Student: The surface this minibinder covers on its target, a DUF1840 domain-containing protein from Alcaligenaceae, spans strands, neighbouring helices and both ends of the chain.

The target is: MLIKFVSKASGSILMLAKDALPVLIAAGKHFDNDEVPPRGVFTVAQLPTALVNLKEAMHNAVEPEEREDEDLPKQKLNIVQAVGFKQRAFPLFEMLREAEKAGVDVMWEPADSPW

The starting binder is: SPDEREIAEIAARDVYALEVIQEAVREFLAAGARDPRKLIRRLLKVARILGRDNRAFLRWKRRNQ

Predicted structure:
């Protein structure tokens, strides 16, 4: 499922639901089934906390350290996934930051819902 | 190593772009849409958004190195 993030303060962002899940959890969302709901919101009141949480997660997203038991192919996959998190989180972080400055909500919805 | 990190960044970008495009096509067809001109316009919009976001990410990285 392709998700679209929208805000009056920024251009839209597209993200796969599977990649949005860790980013939204890092920003402080909680989902009982580890599934991103088709629609959601960061209200103006939620933006400061979401920004702090997501910024910390982006700074702490380091390559997984090599462990004695891990294979080299698994280690390289973990590096690709860690790098991908920052690349996906950054556009949402910018959207949240501009929304906080402007005093507007950030929402998400299915990208093709109104086909 | 720095070279391995750069390769991982390129792979993450390109794999992600491919997955987004594949999902956009899949959802377009699942909605019963059949007009190839509408599909092309939609994919061009997706590509524009992904390209914009990648350029913004690269600028941010340069400032923070």
């Amino acid at each position: 499922m392709l998700i679209k993030f929208v805000s009056k303060a920024s251009g839209s962002i597209l993200m796969l639901a599977k990649d949005a899940l860790p980013v939204l959890i890092a920003a402080g969302k909680h989902f009982d089934n580890d599934e991103v709901p088709p629609r959601g919101v960061f209200t103006v009141a939620q933006l400061p906390t979401a920004l702090v949480n997501l910024k910390e997660a982006m700074h702490n997203a380091v390559e997984p350290e090599e462990r004695e038991d891990e294979d080299l192919p698994k280690q390289k996959l973990n590096i690709v996934q860690a790098v991908g998190f920052k690349q996906r989180a950054f556009p949402l972080f910018e959207m949240l930051r501009e929304a906080e400055k402007a005093g507007v909500d950030v929402m998400w919805e299915p990208a093709d819902s109104p086909w | 190593s720095p070279d391995e990190r750069e390769i991982a960044e390129i792979a993450a970008r390109d794999v992600y772009a491919l997955e987004v495009i594949q999902e956009a096509v899949r959802e377009f067809l699942a909605a019963g849409a059949r007009d190839p001109r509408k599909l092309i316009r939609r994919l061009l919009k997706v590509a524009r958004i992904l390209g914009r976001d990648n350029r913004a990410f690269l600028r941010w990285k340069r400032r923070n190195q």

Tutor: Every structure and outcome we discuss is computed, with no experiment behind it. Each round makes substitutions in the best binder so far, the parent sequence.

Student: Binder Arg5 pairs with target Glu63, while Tyr16 and Glu27 hydrogen-bond to the target backbone at Leu14 and Leu2. What happens with R5H/Y16W/E27Y?

Tutor: Binding probably deteriorates. The pose shifts, with Trp16 bonding to target Asp19 and Tyr27 meeting target Ala111 and Asp112. Losing the salt bridge and backbone bonds may outweigh these gains.

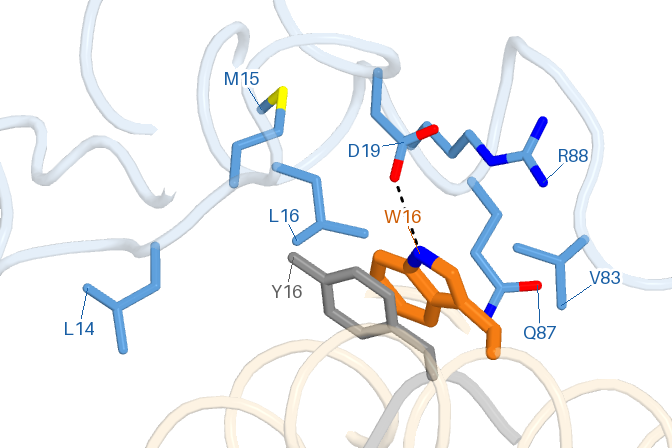
Y16W, with the old side chain gray, the new one orange, and target residues including Leu14, Asp19 and Arg88 blue. These views use one predicted model apiece and draw its polar contacts as dashes; the text goes by what most predictions agree on, which may be fewer bonds.

Student: Binder Phe28 and Arg42 rest against target Trp115. How would you categorise F28V/R42Y?

Tutor: Affinity-enhancing, by prediction, so this becomes the parent sequence. Both replacements still meet Trp115, and Val28 also reaches target Ser113. New contacts from binder Ala33 to Trp115 and binder Asp14 to target Gln87 may contribute.

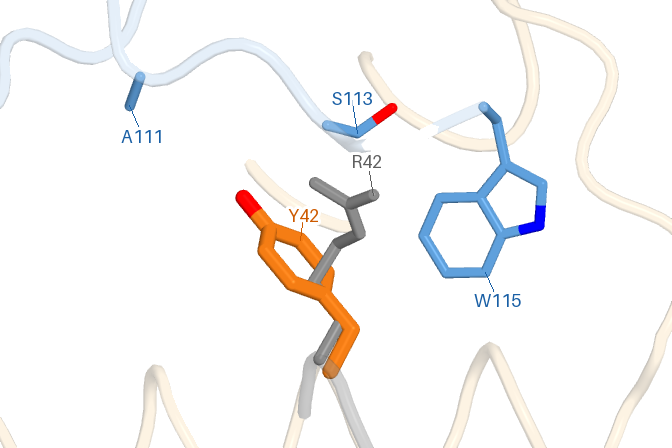
R42Y near target Ser113 and Trp115, with the old binder overlaid on the new pose.

Student: Binder Arg13 now has no stable partner, Ala24 grazes target Leu2, Val28 meets target Ser113 and Trp115, and Leu50 touches target Leu14. Does R13E/A24V/V28F/L50R improve recognition?

Tutor: Yes, predicted recognition improves, and all four carry forward. Val24 and Phe28 both contact target Trp115, while Glu13 and Arg50 hardly engage. Fuller hydrophobic cover of the tryptophan ring is plausible, though no substitution is tested alone.

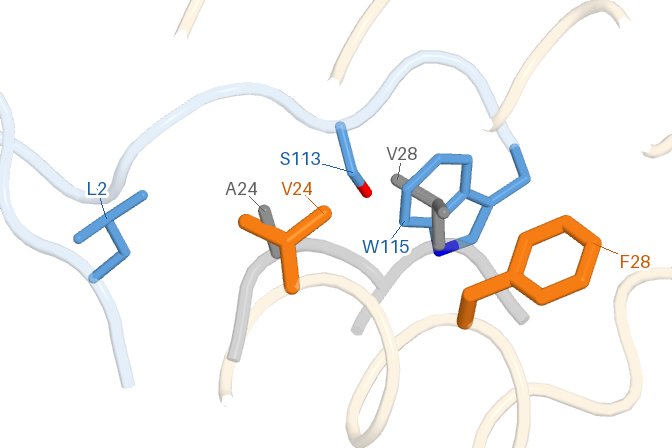
V28F and A24V near target Leu2, Ser113 and Trp115.

Student: Binder Leu39 touches target Trp115, and Asn54 hydrogen-bonds to target Gln87. True or false: L39P/N54M would impair recognition?

Tutor: True, and severely in the model. Pro39 still touches Trp115, but proline may distort its helix. Met54 cannot keep the hydrogen bond, and binder Glu19 loses its salt bridge to target Lys18.

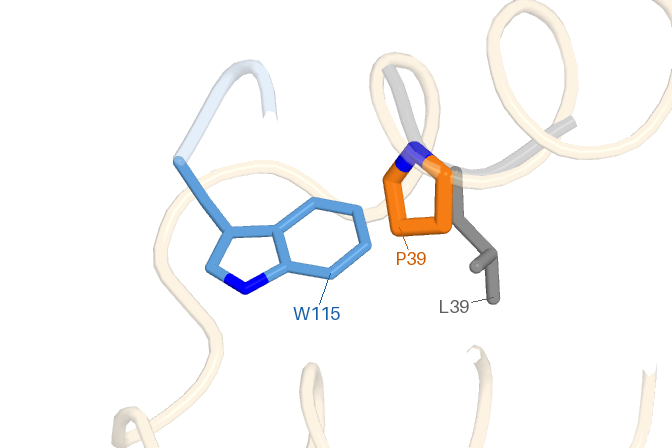
L39P beside target Trp115.

Student: Binder Phe28 meets target Trp115, and Phe57 lies against target Lys86, Gln87 and Phe90. Does F28Y/F57M make a weaker binder?

Tutor: Yes, a much weaker one is predicted. Tyr28 retains its contact, but Met57 misses Lys86, and the bridge to target Lys18 goes again. A flexible methionine may fill this helical patch less well than a flat ring.

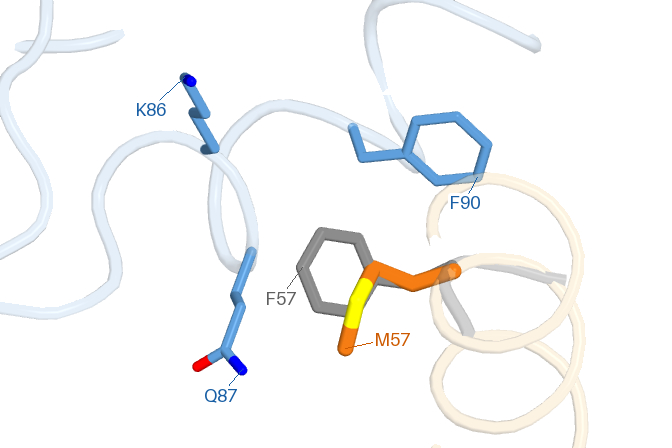
F57M beside target Lys86, Gln87 and Phe90.

Student: Binder Tyr16 now bonds to the target's Asp19 and Leu16 backbone, and Glu19 pairs with target Lys18 and Arg88. Binder Glu23 bonds to the target's Met1 backbone, and Asp53 touches target Pro91. What follows from Y16I/E19R/E23R/D53P?

Tutor: Predicted binding deteriorates sharply, and no reliable pose emerges. Possible causes include arginine facing positive target residues, the missing tyrosine hydroxyl and proline within a helix.

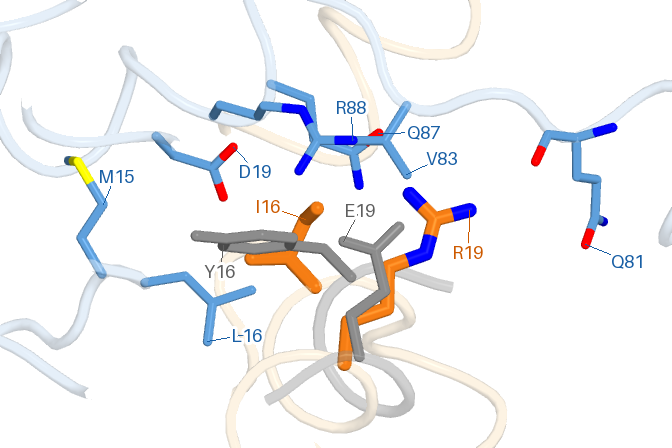
Y16I and E19R overlaid on the earlier pose, near target Leu16, Asp19 and Arg88.

Student: Binder Leu39, Asn54 and Phe57 contact target Trp115, Gln87 and the Phe90 patch respectively, while Gln65 has no regular partner. Which category fits L39W/N54L/F57H/Q65T?

Tutor: Strongly affinity-reducing, as computed. The binder cannot be placed with confidence, so blaming the lost amide at 54 or the more polar ring at 57 is conjecture.

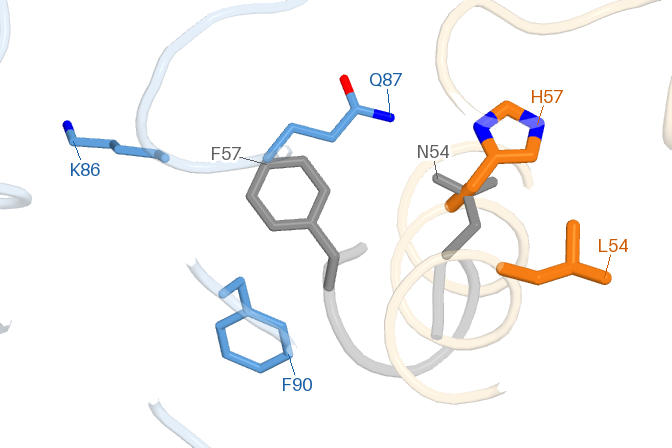
F57H and N54L overlaid on the earlier pose, near target Lys86, Gln87 and Phe90.

Student: Binder Val15 touches target Gln81 and Val83, Tyr42 lies along the target's tail from Asp112 to Trp115, and Lys45 makes no lasting contact. Does V15P/Y42R/K45I confer better recognition?

Tutor: Yes, modelled recognition improves, giving a new parent sequence. Arg42 bonds to the target's Asp112 backbone while touching Pro114 and Trp115, perhaps securing that tail. Pro15 keeps target Val83 and sits at a helix start, where proline often fits. Ile45 stays unengaged.

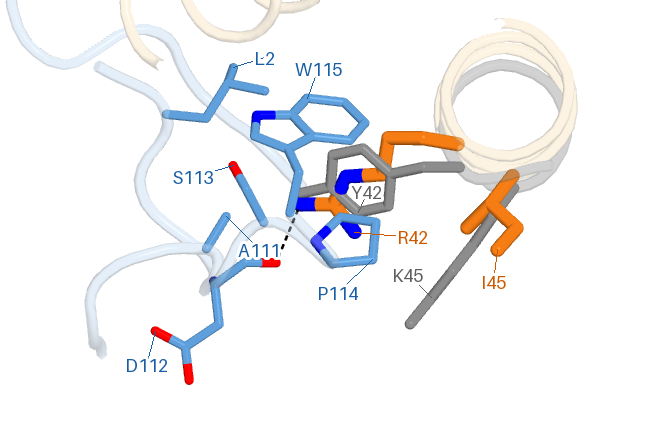
Y42R and K45I with target Asp112, Pro114 and Trp115.

Student: Binder Glu23 bonds to target Met1, Ala33 touches target Trp115, and Phe57 covers the Phe90 patch. Is it true that E23M/A33F/F57Y would impair recognition?

Tutor: True, according to the prediction. Tyr57 keeps the same partners. Met23 adds contact with target Leu2 but gives up the backbone bond, and Phe33 leaves Trp115, so those losses are the likelier causes.

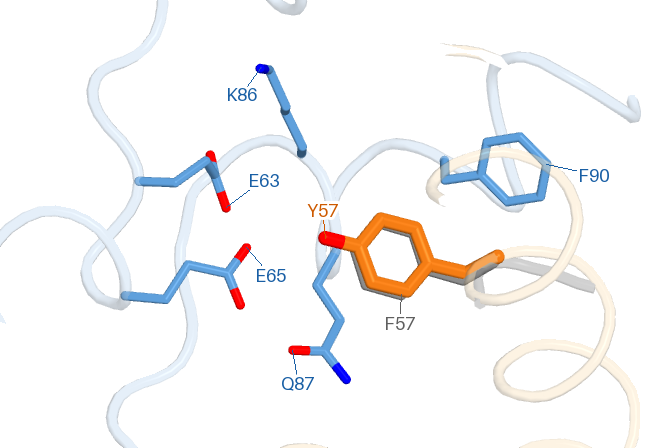
F57Y beside target Lys86, Gln87 and Phe90.

Student: Binder Tyr16 and Glu23 hold the target backbone, and Phe28 meets target Trp115. Does Y16R/E23D/F28V weaken binding?

Tutor: Yes, far weaker binding is expected, with no dependable pose. Arg16 might repel target Arg88, and Asp23 might be too short to reach target Met1. Val28 appears in an earlier improvement, making it less suspect.

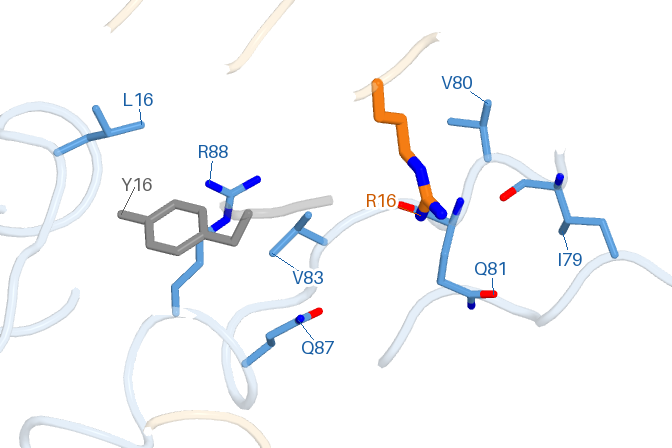
Y16R overlaid on the earlier pose, near target Leu16, Val83 and Arg88.

Student: Binder Asp14 bonds to target Gln87, Asp53 touches target Pro91, and Lys61 brushes target Glu66. What does D14N/D53V/K61N do?

Tutor: Computed binding falls steeply. Val53 keeps Pro91 and Asn61 grazes target Lys86, but Asn14 disengages and binder Val46 loses target Leu14. Those losses may explain the drop.

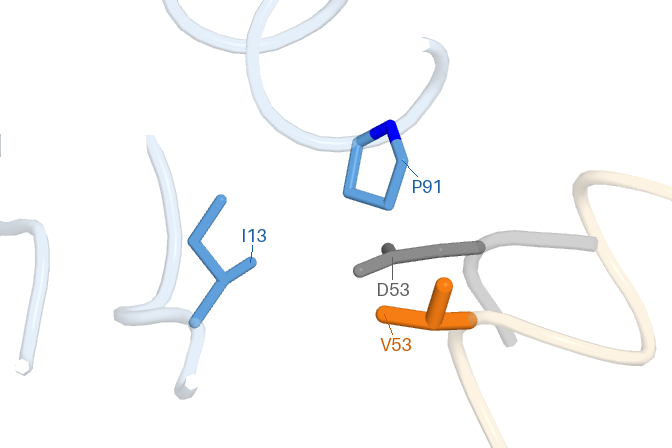
D53V beside target Ile13 and Pro91.

Student: Binder Tyr16 bonds to target Leu16 and Asp19, and Glu19 bridges target Lys18 and Arg88. Binder Phe28 and Ala56 touch target Trp115 and Phe90 respectively. How do you classify Y16W/E19D/F28Y/A56G?

Tutor: Affinity-reducing, in the model. Trp16 keeps the bond to target Asp19 but not the backbone one, and the shorter aspartate pairs only with Lys18. Tyr28 stays on Trp115, while Gly56 scarcely reaches Phe90. Binder Asp14 and Glu23 also lose their bonds, suggesting a loosened polar network.

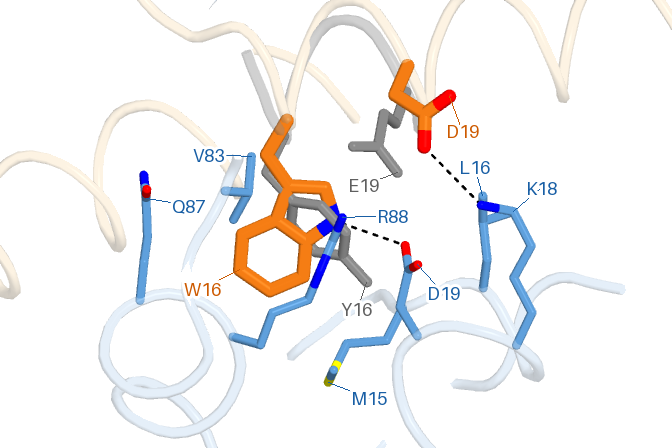
Y16W and E19D near target Leu16, Lys18, Asp19 and Arg88.

Student: Besides those hydrogen bonds, binder Tyr16 leans on target Val83 and Arg88, while Ala33 meets target Trp115. Is recognition improved by Y16Q/A33G?

Tutor: No, predicted recognition worsens greatly. Gln16 still touches Val83 and Arg88 but lacks the tyrosine's bonds, and Gly33 loses Trp115. A polar group alone may not replace a hydroxyl positioned by a rigid ring.

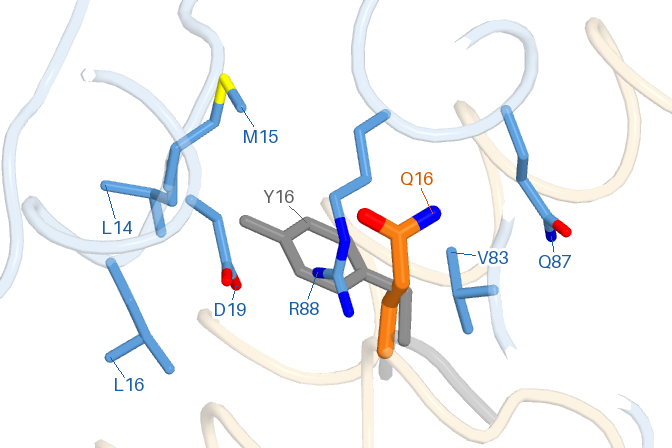
Y16Q near target Leu16, Asp19, Val83 and Arg88.

Student: Binder Glu19 pairs with target Lys18 and Arg88, Val24 and Phe28 meet target Trp115, and Phe57 covers target Phe90. E19Y/V24W/F28E/F57M would impair recognition: true or false?

Tutor: True, with a large predicted loss and no trustworthy pose. Removing the salt bridges, or putting bulk and charge beside Trp115, could be responsible.

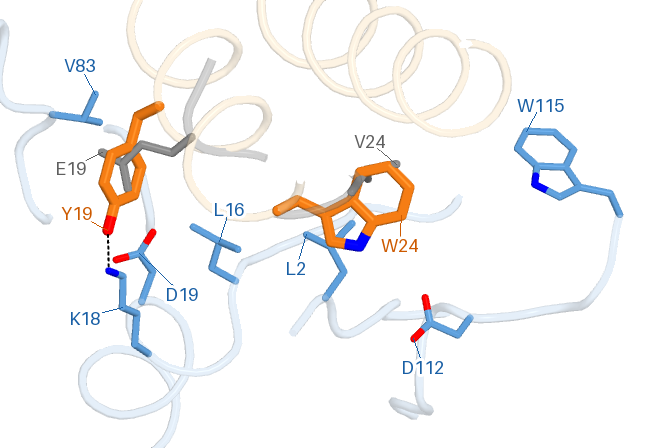
E19Y and V24W with target Leu2, Lys18 and Trp115.

Student: Binder Tyr16 and Glu23 have their backbone bonds, while Glu27 only skims both ends of the target. Is the binder weaker with Y16E/E23Q/E27R?

Tutor: Yes, much weaker by prediction. Its placement is too uncertain to read contacts, but Glu16 would lack the ring and could repel target Asp19.

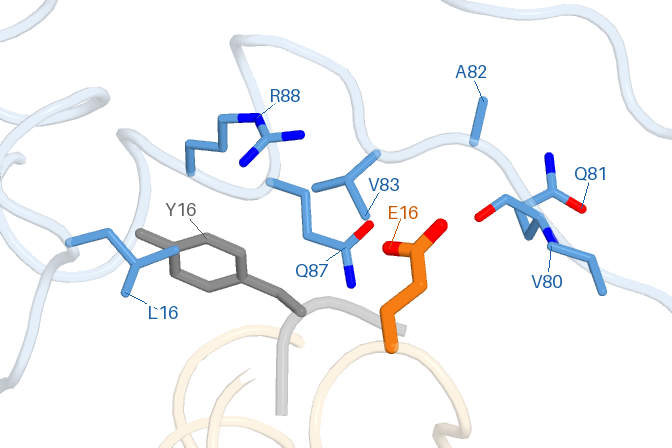
Y16E overlaid on the earlier pose, near target Leu16, Val83 and Arg88.

Student: Binder Glu13 has no settled contact, Pro15 touches target Val83, and Asp53 touches target Pro91. How does binding respond to E13R/P15A/D53S?

Tutor: It is expected to deteriorate greatly, and no convincing pose appears. The modest contacts involved do not explain so large a change.

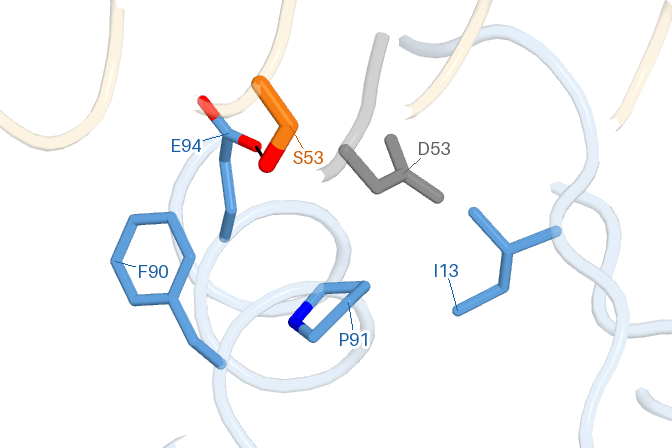
D53S near target Phe90, Pro91 and Glu94.

Student: Which design comes out best, and what does this target want?

Tutor: The parent sequence from round eight, with a confidently modelled interface and far better predicted binding than the start. Its net substitutions are R13E/V15P/A24V/K45I/L50R, since positions 28 and 42 return to their original residues.

Its sequence is: SPDEREIAEIAAEDPYALEVIQEVVREFLAAGARDPRKLIRRLLIVARIRGRDNRAFLRWKRRNQ

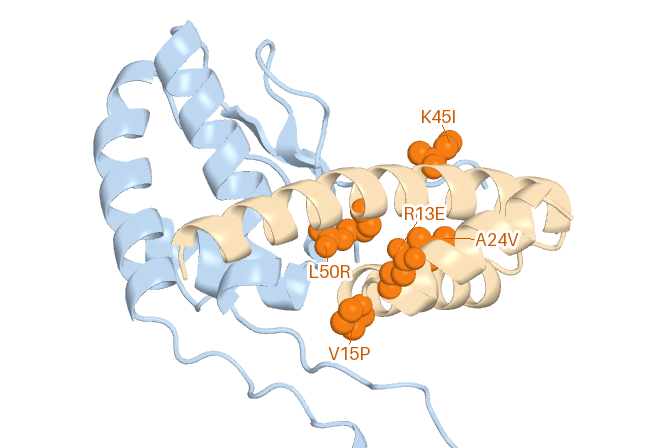
The final complex, with the target pale blue, the binder pale orange and side chains that differ from the start as orange spheres.

Tutor: Because the substitutions come in groups, preferences at single positions are inferences. On the binder's second helix, the predictions favor tyrosine at 16 for its ring and hydrogen bonds, glutamate at 19 to reach target Lys18 and Arg88, and glutamate at 23 for the target's Met1 backbone.

Around target Trp115 they favor the binder's nonpolar Val24, Phe28 and Ala33, with Arg42 holding the tail, though Val28 and Tyr42 also occur in improved designs. Against the target helix carrying Gln87 and Phe90, they favor hydrogen bonds from binder Asp14 and Asn54 and the aromatic ring of Phe57, with Asp53 kept beside target Pro91.

They disfavor proline in mid-helix, glycine in place of contacting alanines, and trading hydrogen bonds or salt bridges for extra hydrophobic contact.